Interviewer: The target is a bacterial VOC domain-containing protein.

Target sequence: MIDHITIAVGDLEKSKLFYERAFEPLGYRLSFGKEGVFWAFDVGGSLFEIQHTDDKPPLTRLHVAFRVRSRAEVEAFYRAALEAGAGDNGAPGPRPEYEENYYACFVLDPDGYNIEAMLNEPAPQG

Starting minibinder: GREVVRLSAAELREVLARASDPSNVSASQWRALRRQLSEALDDDDEVEVKWDDEEGVLKIIIRDDDGRERKFIANLEVFARFFRILLERYAQ

Folding the sequences together gives this model.
Amino acid sequence: MIDHITIAVGDLEKSKLFYERAFEPLGYRLSFGKEGVFWAFDVGGSLFEIQHTDDKPPLTRLHVAFRVRSRAEVEAFYRAALEAGAGDNGAPGPRPEYEENYYACFVLDPDGYNIEAMLNEPAPQG
Amino acid sequence: GREVVRLSAAELREVLARASDPSNVSASQWRALRRQLSEALDDDDEVEVKWDDEEGVLKIIIRDDDGRERKFIANLEVFARFFRILLERYAQ
Repeated sequence: MIDHITIAVGDLEKSKLFYERAFEPLGYRLSFGKEGVFWAFDVGGSLFEIQHTDDKPPLTRLHVAFRVRSRAEVEAFYRAALEAGAGDNGAPGPRPEYEENYYACFVLDPDGYNIEAMLNEPAPQG
Repeated sequence: GREVVRLSAAELREVLARASDPSNVSASQWRALRRQLSEALDDDDEVEVKWDDEEGVLKIIIRDDDGRERKFIANLEVFARFFRILLERYAQ
């Protein structure tokens, strides 16, 4: 289990507003921060932190996937993220090429980071 | 309502060092906030903690001898127990 992660962002307040809106359907909430320096979100008991940087390289790639509890949460996250200004990087849907019963969406955050919400659904009980 | 609590750096360090984990919700959040506050404090700093009920936040302002401020914002729902400890100890 990851205890916390810190990612570098170029526009701290823009990213704060983005994640506040995108995370709302998942129940992830702003926990605390230091003005002008960082903001920490509670993402189900772990911390997801965004930290200001003046020096972010333009070609940095980052991918984070949040395991969620239902297709409805995947779909609600996708909609909220797009309404908050995310780039579309893959609409909610099954991903059988990854794994049977894999359901996911992908969005690009203000820094172009690839943020995924996903779940593995159990096979129907036979 | 608004509440304001004022304390010294030494007093805040004592609370951070001796308080039981005030977070039934998340031990990692308390640990992270405690570490950040402890790292930010110098011995001669003055601390002001403001409750902003309209915004749902605690504002923790650390001020040095020159009047320069470092401002922390904490979610009030998450850290309500920490705020209650400060009120009980220093709001009199």

Designer: Every structure here, and every gain, loss or tie, is computed rather than measured.

Interviewer: What does p.Gln29Arg/p.Ala74Met do to the binder?

Designer: Gln29 hydrogen-bonds to target Ser31 and Asp42, and Ala74 grazes target Ser31 and Phe32. Predicted binding is weaker. The arginine bonds to target Gly45 instead, while methionine adds nothing, so losing glutamine's bonds may be the cost.

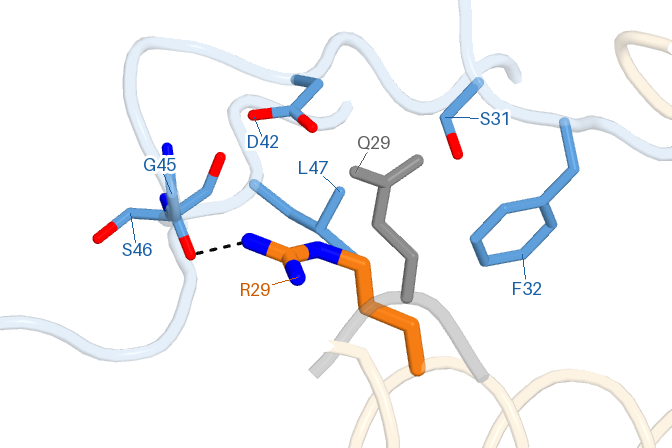
p.Gln29Arg, old side chain gray and new orange, with target Ser31, Asp42 and Gly45 in blue. Throughout, dashed lines are the polar contacts of just the one model drawn; the discussion ignores those that don't recur across predictions.

Interviewer: And p.Ser28Asp/p.Gln29Lys?

Designer: This replaces the same glutamine plus Ser28, which bonds to target Gly45's backbone. Predicted affinity is far lower, with no reliable pose. Aspartate might be repelled by nearby target Asp3.

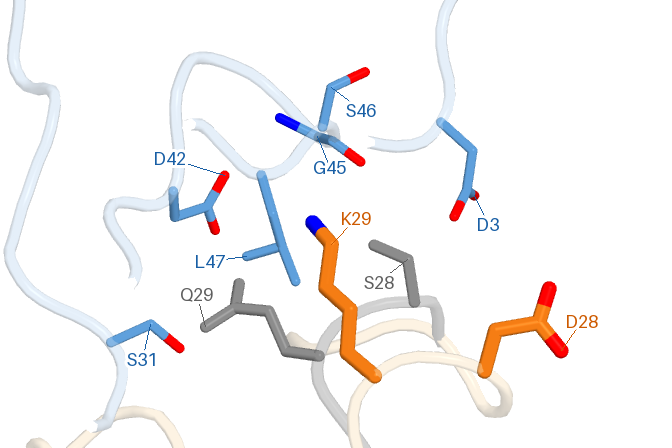
p.Ser28Asp/p.Gln29Lys with target Asp3, Asp42 and Gly45.

Interviewer: What about p.Ser28Ala/p.Leu33Arg/p.Lys71Ala/p.Ala74Leu?

Designer: Besides Ser28 and Ala74, this changes Leu33, resting on target Phe32, and Lys71, backbone-paired with target Glu35. It is predicted to be strongly deleterious. No credible complex emerges, so contacts cannot single out a cause.

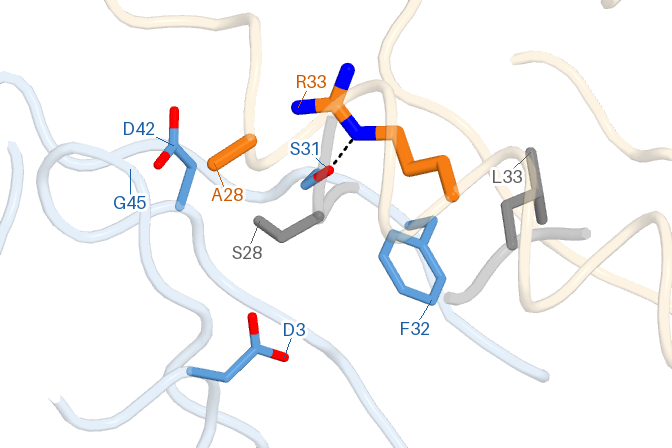
p.Ser28Ala/p.Leu33Arg with target Phe32 and Gly45.

Interviewer: And p.Leu33Ile/p.Arg70Tyr/p.Ala74Ser/p.Asn75Thr?

Designer: Leu33 and Ala74 adjoin target Phe32, Arg70 touches target Lys34, and Asn75 bonds to target Leu30 and Ser31. Predicted binding is greatly reduced. The pose is uncertain, though disturbed strand pairing is one possibility.

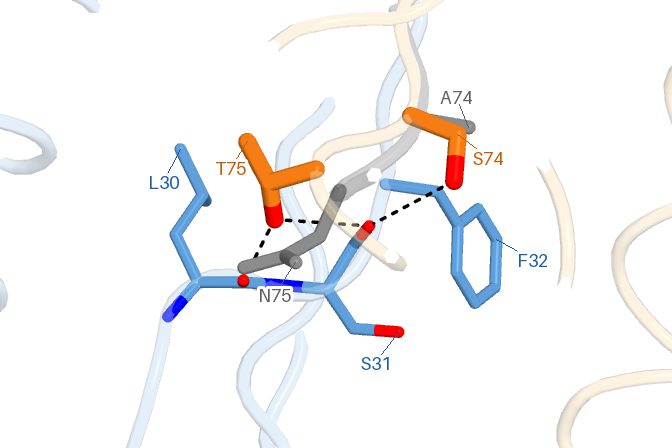
p.Ala74Ser/p.Asn75Thr with target Leu30, Ser31 and Phe32.

Interviewer: How does p.Ser26Asn/p.Ile73Val fare?

Designer: Loop residue Ser26 skims target Gly45; strand residue Ile73 pairs with target Gly33 and leans on target Trp39. Predicted affinity is higher, making this the current lead. Valine keeps both contacts and asparagine has no stable partner, so the contacts leave the gain unexplained.

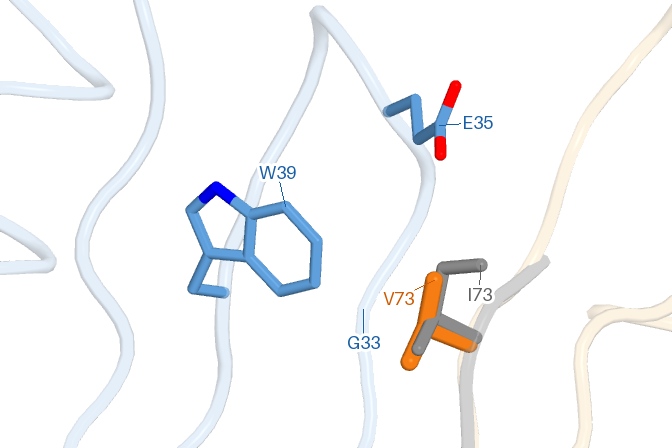
p.Ile73Val with target Gly33 and Trp39.

Interviewer: What about p.Ser28His/p.Gln36Arg/p.Arg70Ser/p.Phe72Trp?

Designer: In the binder's helix, Ser28 now only brushes target Asp3 and Gly45, and Gln36 meets target Phe38. Its strand residues Arg70 and Phe72 touch target Lys34. Predicted binding is stronger, and all four edits join the current lead.

His28 hydrogen-bonds to target Asp3 and Gly45. Arg36 lies against target Phe32 and Phe38 and forms a salt bridge with target Glu49. Trp72 spans target Lys34 and Phe38, while Ser70 makes little contact. Partnering acidic residues and covering more aromatic surface probably help, though no edit is isolated.

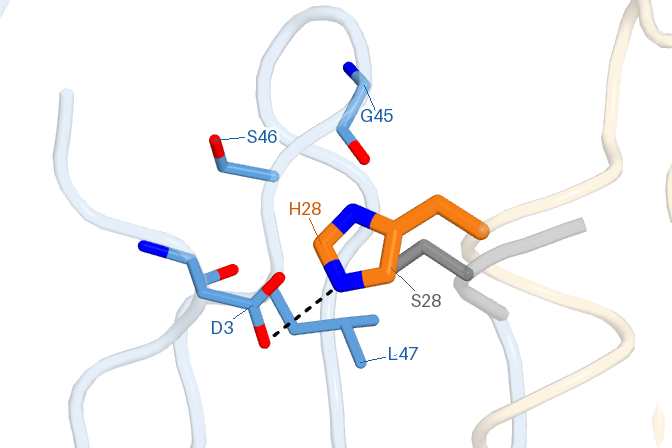
p.Ser28His with target Asp3, Gly45 and Ser46.

Interviewer: And p.Ala40Glu/p.Val78His?

Designer: Ala40 has no lasting contact, and loop residue Val78 touches target Arg29. Predicted binding is essentially unchanged, so the current lead stays. Glu40 forms a salt bridge with target Lys34 and His78 bonds to target Ser31, but binder Gln29 loses its own bond there, perhaps cancelling the gains.

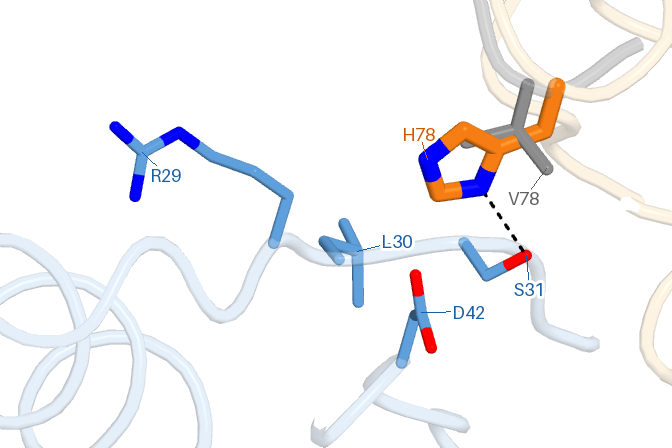
p.Val78His with target Arg29 and Ser31.

Interviewer: What happens with p.Arg36Lys/p.Ser70Ile?

Designer: Arg36 pairs with target Glu49, and Ser70 hardly reaches target Lys34. Predicted affinity is much lower. Lysine keeps the salt bridge and isoleucine meets target Lys34, yet binder Gln29, Val78 and Phe79 lose contacts. Conserving charge apparently does not guarantee the wider fit.

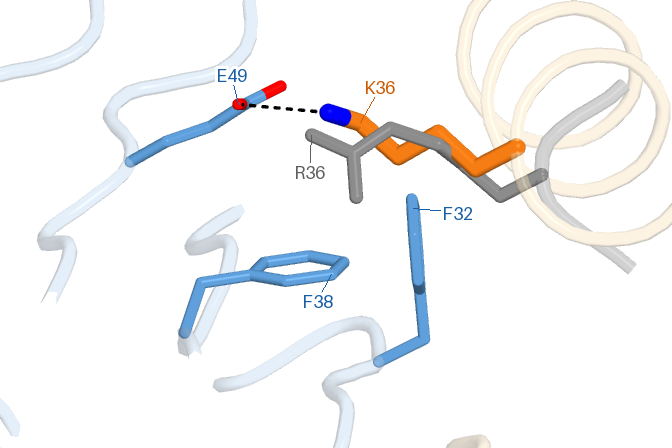
p.Arg36Lys with target Phe32, Phe38 and Glu49.

Interviewer: And p.Gln29Phe/p.Ser70Tyr/p.Val73Tyr/p.Glu77Asp?

Designer: Gln29 bonds to target Ser31, Asp42 and Gly45; the others sit by target Lys34, Trp39 and Arg29, respectively. Predicted binding is far weaker. Both tyrosines make contact and Asp77 retains glutamate's salt bridge, but phenylalanine cannot supply glutamine's hydrogen bonds, a plausible cost.

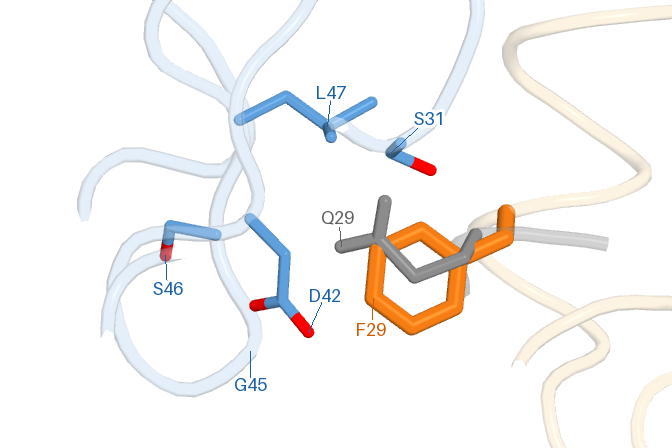
p.Gln29Phe with target Ser31, Asp42 and Leu47.

Interviewer: How about p.Leu33Tyr/p.Val73Tyr?

Designer: The originals rest on target Phe32 and Trp39, respectively. The design is predicted to be highly deleterious. The tyrosines keep those partners, but binder His28 and Gln29 lose bonds, suggesting that the added bulk shifts the helix.

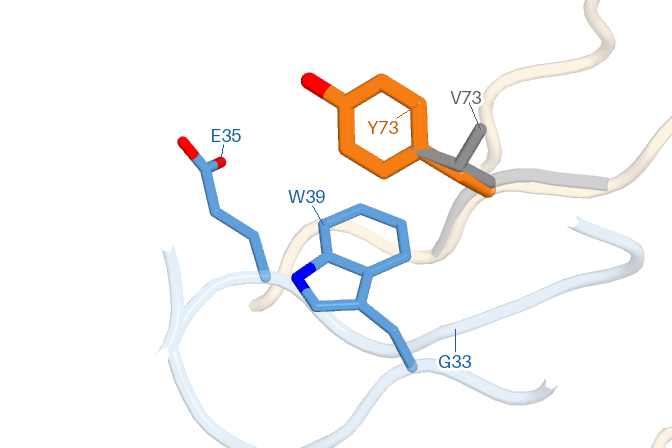
p.Val73Tyr with target Glu35 and Trp39.

Interviewer: And p.Leu33Lys/p.Asn75Gln?

Designer: Leu33 covers target Phe32, and Asn75 bonds to the backbone of target Leu30 and Ser31. Predicted binding is sharply reduced. Lys33 gains a salt bridge to target Asp42, but the longer Gln75 loses the bond to target Leu30, and His28 releases target Asp3. Those losses probably outweigh the bridge.

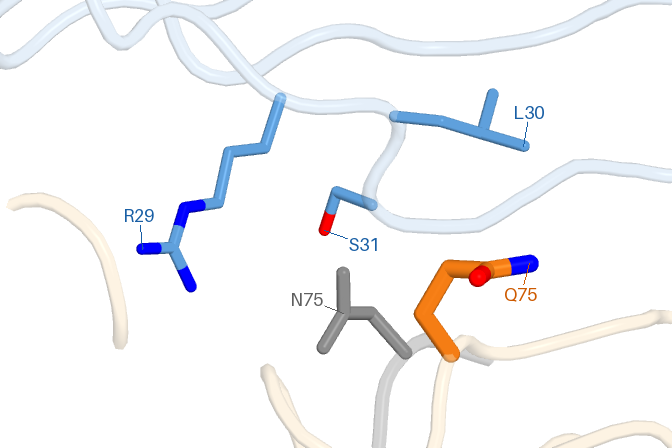
p.Asn75Gln with target Leu30 and Ser31.

Interviewer: What does p.Lys71Tyr/p.Ala74Glu do?

Designer: Lys71 runs alongside target Glu35, and Ala74 lies near target Ser31 and Phe32. Predicted affinity is far lower, without a dependable pose. Burying a charge beside that phenylalanine could be costly, but either edit may contribute.

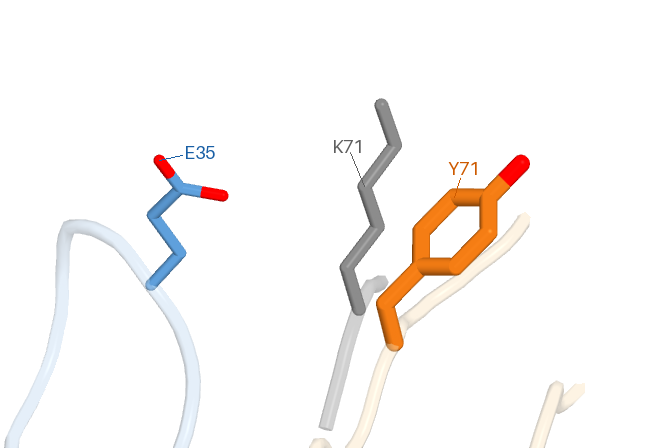
p.Lys71Tyr with target Glu35.

Interviewer: And p.Leu33Arg/p.Arg36Met/p.Ala74Tyr/p.Val78Tyr?

Designer: The first three positions surround target Phe32, and Val78 meets target Arg29. Predicted binding is reduced. Arg33 and Tyr78 bond to target Ser31 and Asp42, respectively, and Tyr74 contacts target Phe32. However, uncharged methionine gives up the bridge to target Glu49 and binder His28 loses backbone partners, which may matter more.

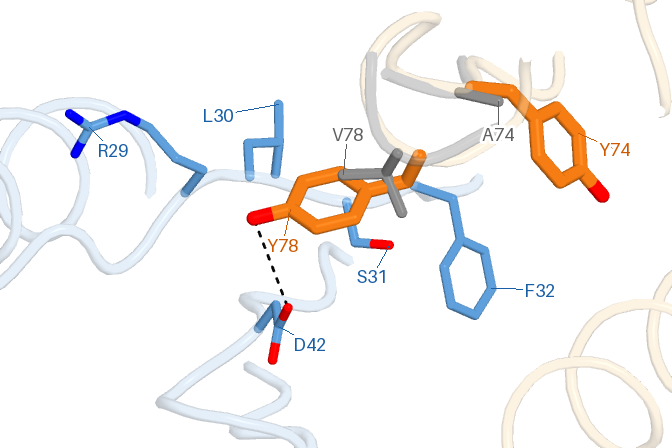
p.Ala74Tyr/p.Val78Tyr with target Arg29, Phe32 and Asp42.

Interviewer: What about p.Arg36Tyr/p.Ala74Thr?

Designer: Arg36 spans target Phe32, Phe38 and Glu49, while Ala74 lightly contacts target Ser31 and Phe32. Predicted binding is much weaker. Thr74 bonds to target Ser31, but Tyr36 offers target Glu49 only an uncharged hydrogen bond. That exchange, with contacts lost by binder Gln29, Val78 and Phe79, may explain it.

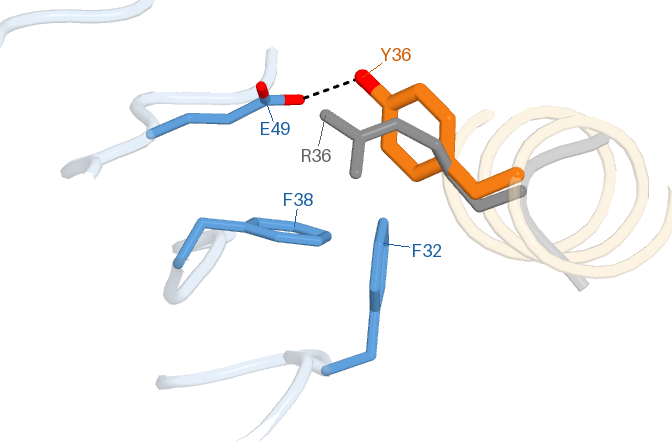
p.Arg36Tyr with target Phe32, Phe38 and Glu49.

Interviewer: And p.Ala32Tyr/p.Leu33Phe/p.Lys71Gly/p.Ala74Val?

Designer: Lys71 adjoins target Glu35, and the rest border target Phe32. This is predicted to be deleterious. Tyr32 reaches target His4, Leu47 and Glu49, and Gly71 keeps its backbone bond, but binder His28, Gln29 and Val78 shed contacts. Larger residues may crowd the central patch.

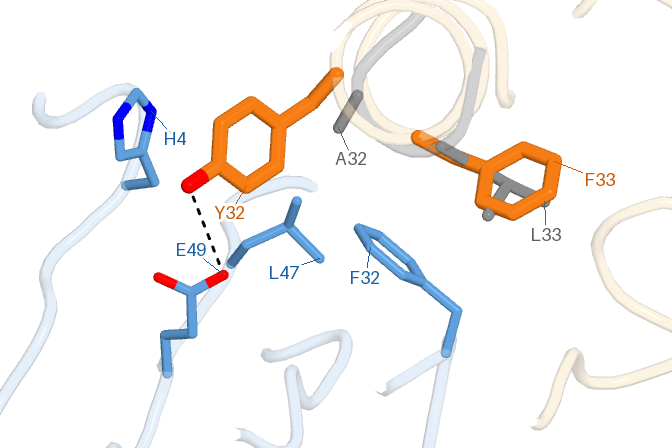
p.Ala32Tyr/p.Leu33Phe with target His4, Phe32, Leu47 and Glu49.

Interviewer: How does p.Gln29Leu/p.Arg36Met/p.Ala74Tyr/p.Val78Ala fare?

Designer: Gln29 and Arg36 engage target Asp42 and Glu49, while Ala74 and Val78 neighbor target Phe32 and Arg29. Predicted affinity is lower. Of the new residues, only Tyr74 holds a contact, with target Phe32. Nonpolar replacements likely loosen the helix from its acidic partners.

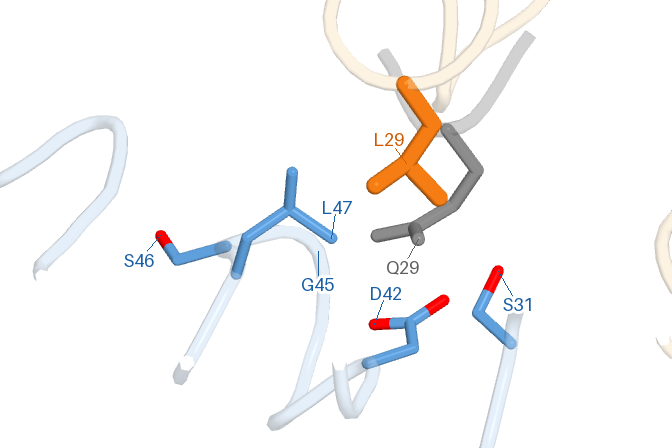
p.Gln29Leu with target Ser31, Asp42 and Gly45.

Interviewer: And p.Lys71Pro/p.Val78Tyr?

Designer: The originals touch target Glu35 and Arg29, respectively. The pair is predicted to be about neutral and is not kept. Proline preserves the backbone bond, suggesting that lysine's charge is dispensable. Tyr78 adds a bond to target Asp42, perhaps offset by losses at binder Gln29 and Phe79.

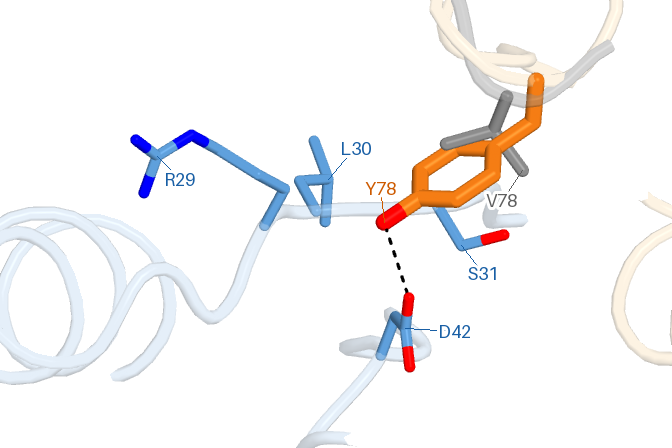
p.Val78Tyr with target Arg29, Ser31 and Asp42.

Interviewer: Which design is best overall?

Designer: The one carrying p.Ser26Asn/p.Ser28His/p.Gln36Arg/p.Arg70Ser/p.Phe72Trp/p.Ile73Val. Its predicted binding is far stronger than the starting design's, and its interface is confidently modelled.

Final sequence: GREVVRLSAAELREVLARASDPSNVNAHQWRALRRRLSEALDDDDEVEVKWDDEEGVLKIIIRDDDGRESKWVANLEVFARFFRILLERYAQ

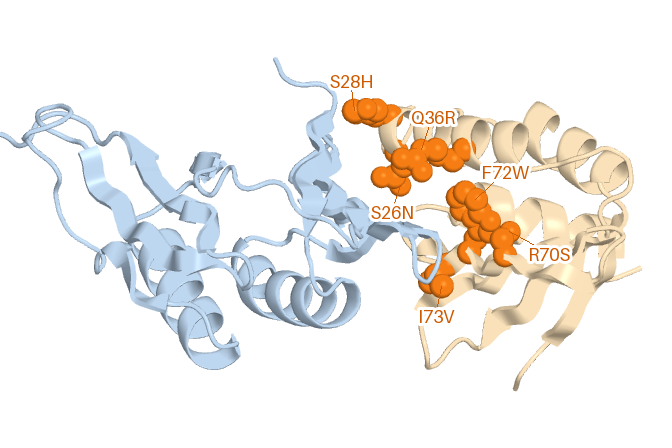
The final complex, target pale blue and binder pale orange, with side chains changed from the start as orange spheres.

Interviewer: What does this target want from a binder?

Designer: The predictions favor a strand whose backbone at positions 71, 73 and 75 pairs with target Glu35, Gly33 and Ser31. On it, they favor a large aromatic at 72, compact valine at 73, and Asn75 reaching target Leu30. In the following loop, Glu77 and Val78 meet target Arg29.

On the helix, they favor hydrogen-bonding His28 and Gln29 facing target Asp3 and Asp42, and Arg36 reaching target Glu49. Nonpolar binder residues Ala32, Leu33 and Phe79 cover target Phe32.

They disfavor designs that replace binder Gln29, Arg36 or Asn75, or put charge or extra bulk at 33 or 74, although those edits always come with others. New contacts tend not to pay when they displace existing ones.